# Mutating a minibinder against an outer membrane β-barrel

The starting design was a three-helix minibinder of 64 residues, modelled against an outer membrane β-barrel protein from a Saprospiraceae bacterium.

Target: MKRVFITLMLVAGFLGFQSAHAQFSAGAGLAYGTDSGVNGDGAIGIQARAMYQFMENIRGSANFTFFLVDDPVNFSTLNVDGHYLFLNESFLVYALAGLNLAFVSVDLGAFGDASDSELGLNLGGGIQLPITDALGLLGEVKYVIGDADQLVLTVGAIFGF

Starting binder: MIKMLKRVLERLEAAADDNEEAIDALIEFVTKLLSKGGKDEEFERFLKQVLEKLKKKKEEAESQ

In silico complex, binder last:
């Protein structure tokens, strides 16, 4: 009885997700990585993100951050995170876990170039505050385990579709 | 970023063996990194080692 009921509830939840319009949102913002600069310093980056709400409490997030570091160094990251959403009536609070893919290159022009990448793990959380029906503000704190362990702080604007 | 940048610098240093302009460009870049300083003393020591290797390559190129 309980197992059949639980199974039917899980199937109904999945079918409800399939019949509801998926929530897609996109955003842009600024990130600060505490060790994203050259020599282990902090750096500010410009970020774009896309998010997709799969279920009432589950959202996926992909973001790309281009860090503002001095030539000839280029540093960027791609992050794919899962969000668990808590309070979604007045404002949205979430926990996150995911993957960080970091890219560095040094380009000396005709004299040579080289690049490298590294995979890391993300843990963190954030808040999303509605401003209008279509616009929200996001604040996020993320601990990244990778090349160097660091905090990445993000503020951004989110637009729903 | 430091571990990835170390690997990139090792590749660039290795690739510059016969090219005096590439050696000079790398010396300039590594010197700029050293002048900025930073939090990581191990990275600073690594940069000094790379710089010494590049200076030796430059001396060998000038002797040829």

The binder's first helix lay along the target strands bearing V104, V106 and A114, with its N-terminus near the acidic D147. The second helix covered target P72, V73, L108 and F111, while the third reached target N39.

All structures and binding effects described here were computed, and none was measured. Each candidate was made from the best design so far, the incumbent, and compared with it. Mutated residues always belong to the binder, and their contact partners to the target.

## R11K and L33N

R11 formed a salt bridge with target D116 and hydrogen-bonded to the S115 backbone, while L33 made a backbone hydrogen bond to N39. With R11K and L33N applied, predicted binding went down. K11 kept the S115 bond and met A114 but lost the bridge, and N33 only grazed the target. Backbone bonds from binder residues 1–3 to D147 also disappeared, so several losses may have contributed.

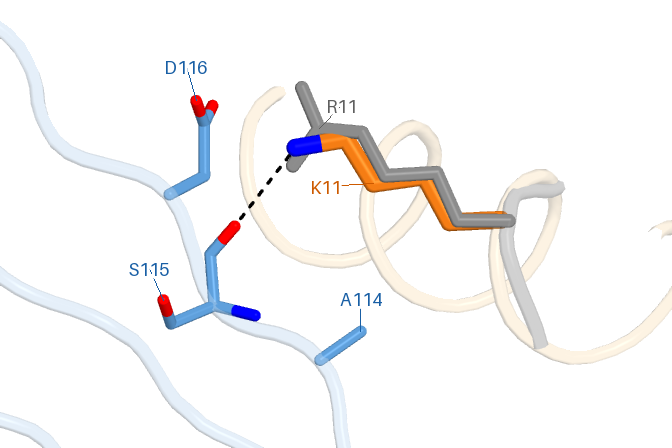
R11K beside target A114, S115 and D116, with the old side chain in gray, the new in orange and target residues in blue. These views use one predicted model apiece and draw its polar contacts as dashes; only those that persist from model to model count as bonds in the text.

## L12V, E21K and F29Y

L12 rested on target V106 and G112–A114, E21 on F111, and F29 on P72, V73 and V106. In a word, the prediction was worse, and by a wide margin. K21 still met F111, but V12 reached only L108 and Y29 left V106. A shorter side chain and an added hydroxyl probably suited this nonpolar patch poorly.

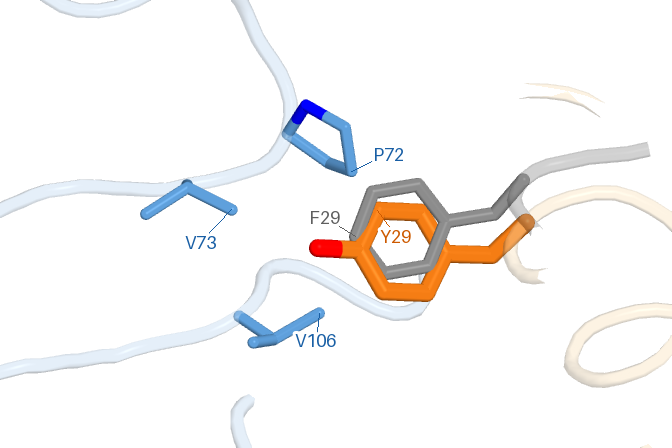
F29Y with target P72, V73 and V106.

## I2P, A15Q and K39P

I2 lay against target N39 and G40 and bonded through its backbone to D147. A15 had no steady partner, and K39 brushed N39 and D41. As for this candidate, it was predicted to bind better, and it became the incumbent with all three mutations.

P2 retained the packing but, lacking an amide hydrogen, gave up the D147 bond. Q15 hydrogen-bonded to the D113 backbone, P39 settled on G40, and binder M1 gained backbone bonding to D35. The prolines may have stiffened the helix start and the loop, although no mutation was tested alone.

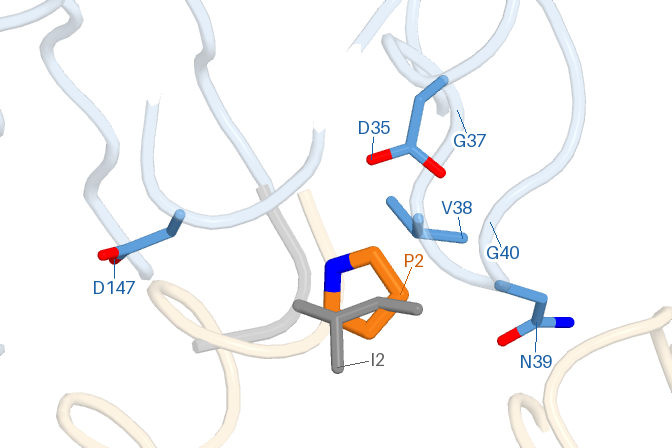
I2P with target D35, G37–G40 and D147.

## L12V, A25P and L26M

L12 covered target V106 and G112–A114, A25 touched F111, and L26 touched L108. When the three mutations were applied, predicted binding fell sharply. M26 kept L108, but V12 again withdrew to L108 and P25 lost F111. Proline within a helix tends to distort it, which probably compounded the loss of leucine's reach.

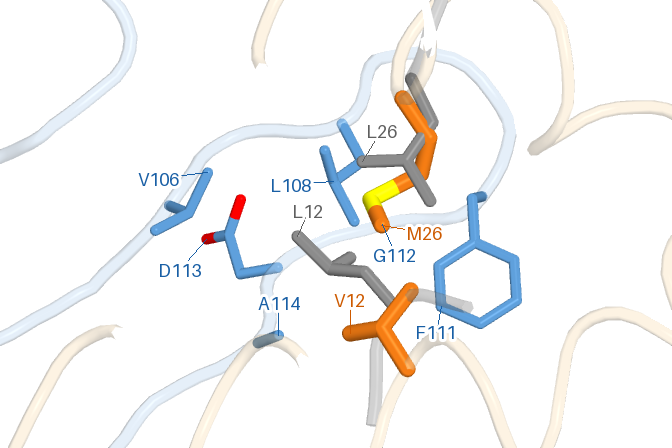
L12V and L26M with target V106, L108 and F111–A114.

## K3R, L33K and K36I

K3 lay against target D147, L33 packed on V38 and bonded to N39, and K36 paired with D70. The computed verdict was much worse. R3 gained a salt bridge to D147 while binder R7 lost its own, K33 gave up the N39 bond, and I36 found no steady partner. Placing a charge against the nonpolar V38 may have been costly.

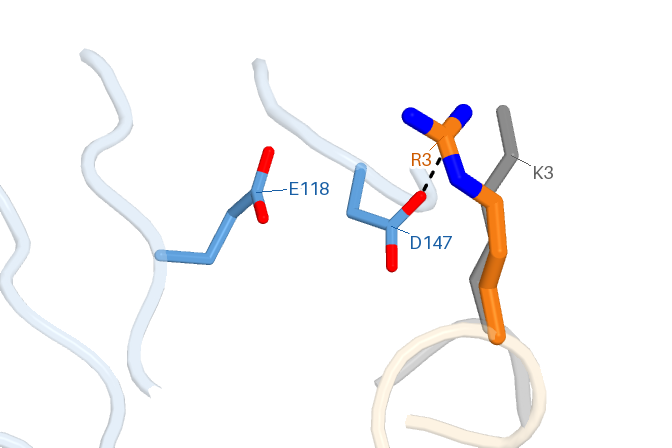
K3R with target E118 and D147.

## L26V and E59A

L26 packed against target L108, whereas E59, on the third helix, had no lasting contact. This candidate ended up with about the same predicted binding, and the incumbent stayed. V26 scarcely reached L108 and A59 remained clear of the target. Binder L12 picked up L108, perhaps compensating for the smaller side chain.

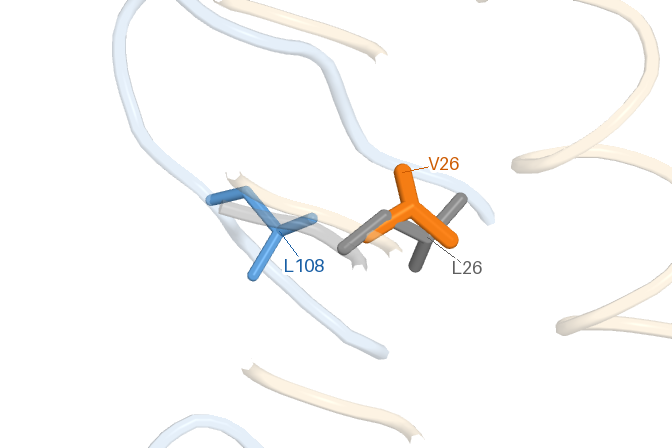
L26V with target L108.

## P2S, L26Q and F29W

P2 sat on target N39 and G40, L26 on L108, and F29 on P72, V73 and V106. With these mutations in place, modelled binding declined. W29 kept the phenylalanine's partners and added L108, but S2 lost steady contact and Q26 only skimmed L108 and F111. The larger ring apparently could not offset two polar replacements for nonpolar packing.

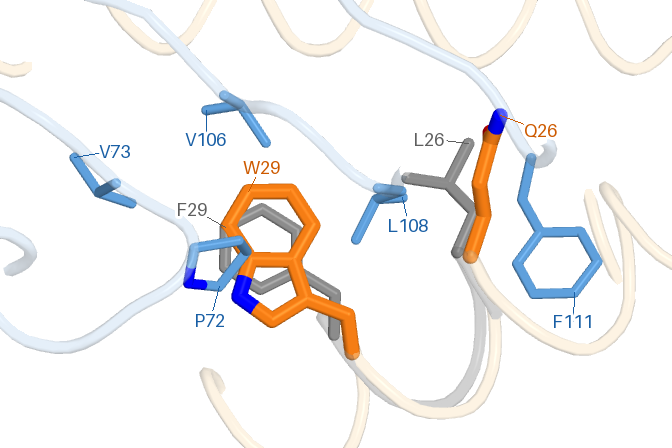
F29W and L26Q with target P72, V73, V106, L108 and F111.

## K36I and P39R

K36 formed a salt bridge with target D70, and P39 rested on G40. The prediction was best summed up as neutral, and neither mutation was retained. I36 packed against V38 and D70, while R39 hydrogen-bonded to the backbones of T34 and G40. The D70 bridge thus seemed replaceable, which cast more suspicion on L33K in the earlier K36I candidate.

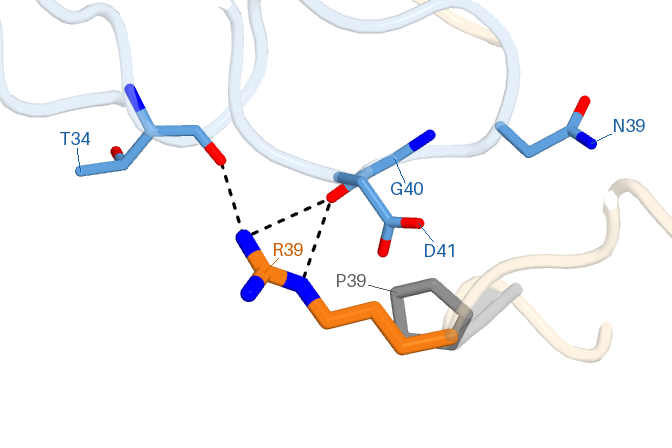
P39R with target T34, N39, G40 and D41.

## E21D, L26W and F29Y

E21 touched target F111, L26 touched L108, and F29 spanned P72, V73 and V106. As for this combination, the binder was expected to bind far worse. D21 and W26 kept their partners, but Y29 held only P72. Tyrosine had again lost V106, suggesting a poor fit for its hydroxyl, though the bulk of W26 may also have displaced the helix.

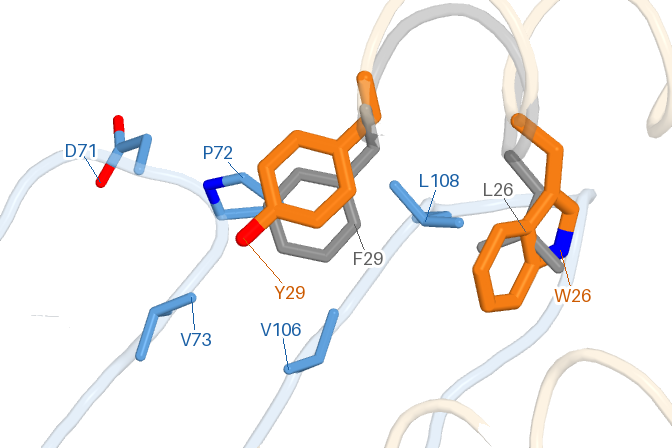
F29Y and L26W with target D71, P72, V73, V106 and L108.

## L33T and D40E

L33 contacted target V38 and N39, and D40 lightly touched N39. Once both mutations were applied, predicted binding decreased. T33 kept the backbone bond to N39 but left V38, and binder F29 lost V106. The longer E40 came close to target D35, where repulsion between the acids was a plausible penalty.

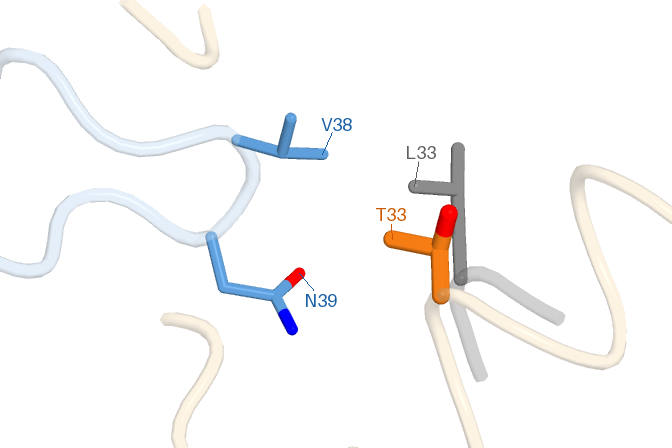
L33T with target V38 and N39.

## M1R, R11E and L26M

M1 nestled among target G37, V38, V73, F75 and V104 and bonded to D35. R11 engaged A114, S115 and D116, and L26 met L108. In brief, the prediction was far worse. M26 kept L108, but R1 retained only F75 and E11 only A114. A charged residue was probably ill suited to methionine's hydrophobic site, and E11 also put an acid near D116.

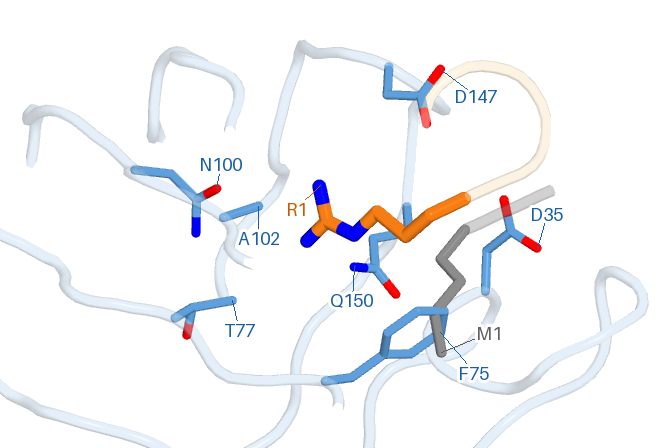
M1R with target D35, F75, A102, D147 and neighbouring residues.

## R7L and L33V

R7 formed salt bridges with target D116, E118 and D147, while L33 touched V38 and bonded to N39. This pair left the binder with weaker predicted binding. L7 barely reached D116 and E118, and V33 kept V38 without the N39 bond. Leucine offered the acidic cluster no countercharge, a likely contributor to the decline.

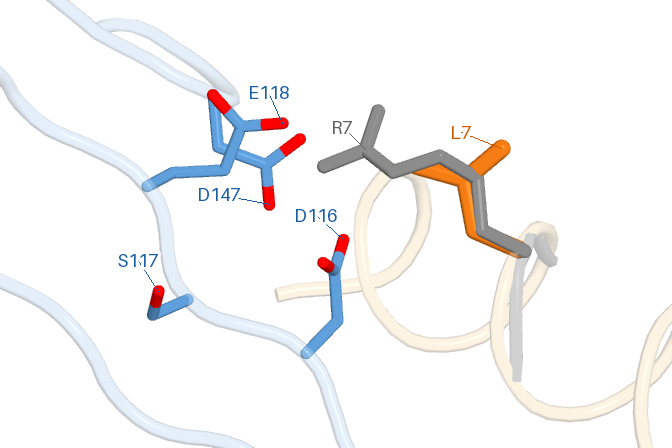
R7L with target D116, S117, E118 and D147.

## R7L, A22E and F43M

R7 bridged the same target acids, A22 lay against F111, and F43 against N39. With all three replaced, computed binding dropped steeply. L7 again made no salt bridges, E22 pressed a carboxylate against F111, and M43 left N39 to graze V38. The larger fall than in the previous candidate suggested an added cost at position 22 or 43.

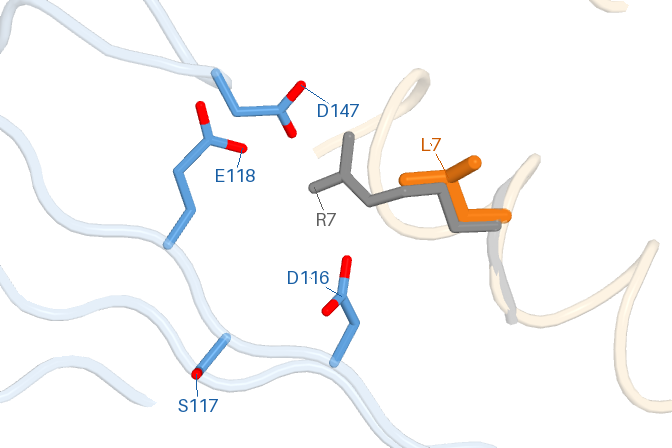
R7L with target D116–E118 and D147.

## L5M and E44M

L5 packed on target V38, and E44 had no steady partner. In a word, the prediction was better, and both mutations passed into the new incumbent.

M5 spanned V38 and V106, and M44 packed against N39. Binder K3 and M4 recovered backbone bonds to D147, while M1 released D35 and V73. Methionine's long, flexible side chain plausibly extended the packing at both positions, but their contributions were not separated.

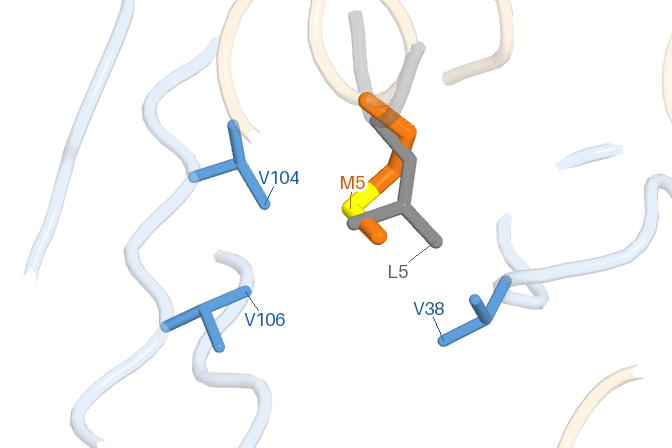
L5M with target V38, V104 and V106.

## L9I, R11K and L33Q

L9 had no lasting target contact, R11 engaged A114, S115 and D116, and L33 met V38 and N39. As for these mutations, predicted binding was about as before, and they were not kept. I9 stayed off the target, K11 lost only the D116 bridge, and Q33 kept the N39 bond without V38. This pointed to L33N in the first candidate's decline, although the backgrounds differed. The contacts did not explain why glutamine was tolerated here.

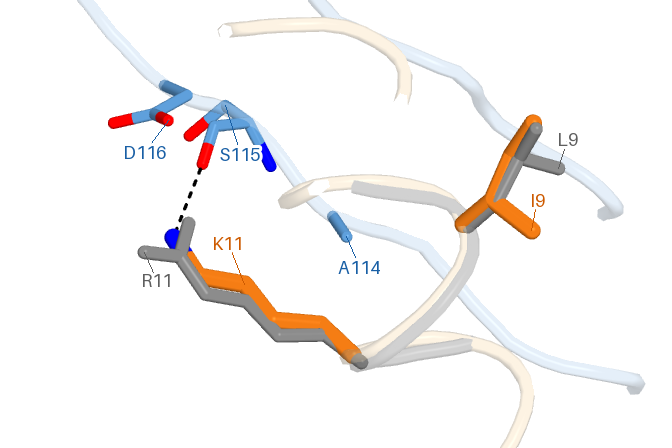
R11K and L9I with target A114, S115 and D116.

## K3Q and R11I

K3 packed on target D147 and bonded to it through the backbone, while R11 contacted A114–D116. When both were mutated, predicted binding stayed flat, leaving the incumbent in place. Q3 kept only its D147 packing and I11 only A114, while binder M1 regained D35. Positive charge seemed dispensable at both positions, unlike at position 7.

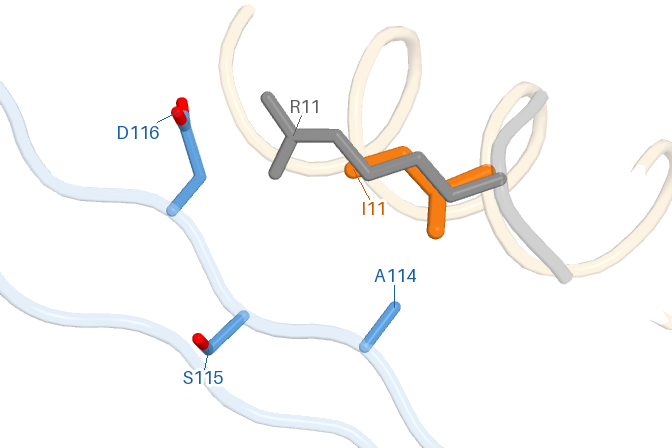
R11I with target A114, S115 and D116.

## A22G and L47F

A22 sat against target F111, and L47 just reached N39. The modelled result was, in short, much worse. G22 almost lost F111, F47 remained marginal, and binder M5 lost V38. Glycine removed a packing methyl group and probably weakened the helix, though the larger F47 could also have disturbed the bundle.

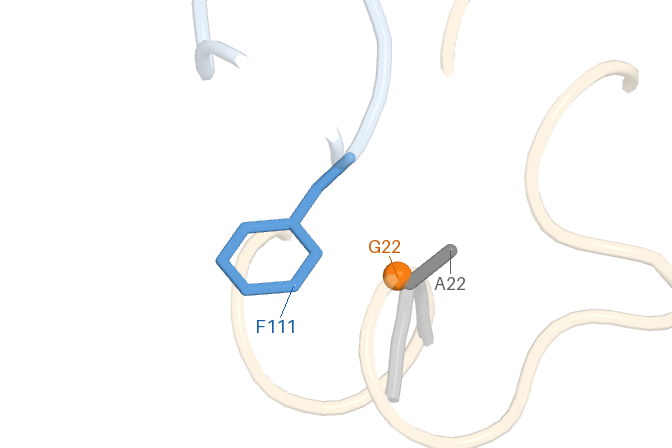
A22G with target F111.

## M1E, D40T and L47M

M1 packed among target G37, V38, F75 and V104, while D40 and L47 grazed N39. This candidate ended up with far weaker predicted binding. E1 kept only F75, T40 and M47 had no steady contacts, and binder M5 and L33 both lost V38. Either charge at position 1 had now accompanied a large decline, consistent with a need for nonpolar packing there.

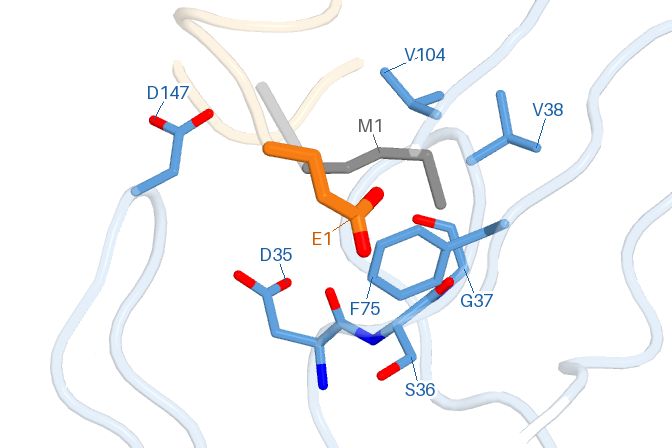
M1E with target D35–V38, F75, V104 and D147.

## What the target asks of a binder

The best design carried I2P, L5M, A15Q, K39P and E44M. It was predicted to bind far better than the start, with a confidently modelled interface.

Final binder: MPKMMKRVLERLEAQADDNEEAIDALIEFVTKLLSKGGPDEEFMRFLKQVLEKLKKKKEEAESQ

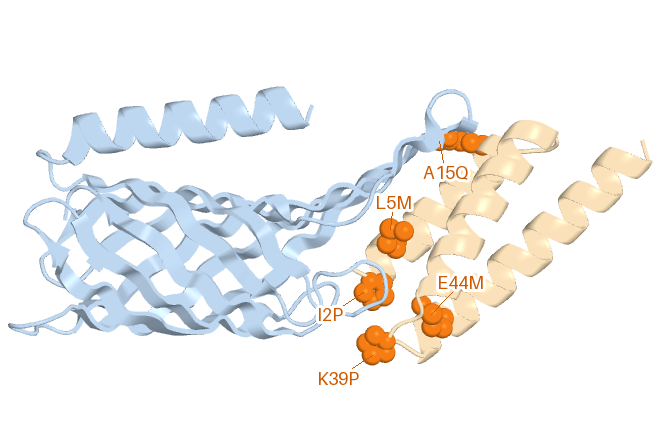
The final complex, with the target in pale blue, the binder in pale orange and side chains differing from the start as orange spheres.

The predictions favored a continuous nonpolar face. On the first helix and its N-terminus, binder M1, M4, M5, V8 and L12 covered target V38, F75, V104, V106 and A114. On the second, the small A22 and A25 met target F111, and F29 covered P72, V73 and V106. Leucine remained the preferred choice at binder position 33, beside target V38 and N39, with only glutamine appearing in a comparable candidate.

Among polar contacts, the predictions favored binder R7 facing target D116 and E118, with the first helix's exposed backbone near D147. Binder Q15 against the D113 backbone, prolines at 2 and 39, and M44 against target N39 accompanied the gains. Binder positions 3, 11 and 36 tolerated uncharged replacements.

The predictions disfavored charge at binder positions 1, 22 and 33, leucine at 7, valine at 12, glycine at 22, proline at 25, tyrosine at 29, and glutamate at 40 near target D35. Because every candidate combined mutations, these preferences remained inferences, firmest where the same loss of contact recurred.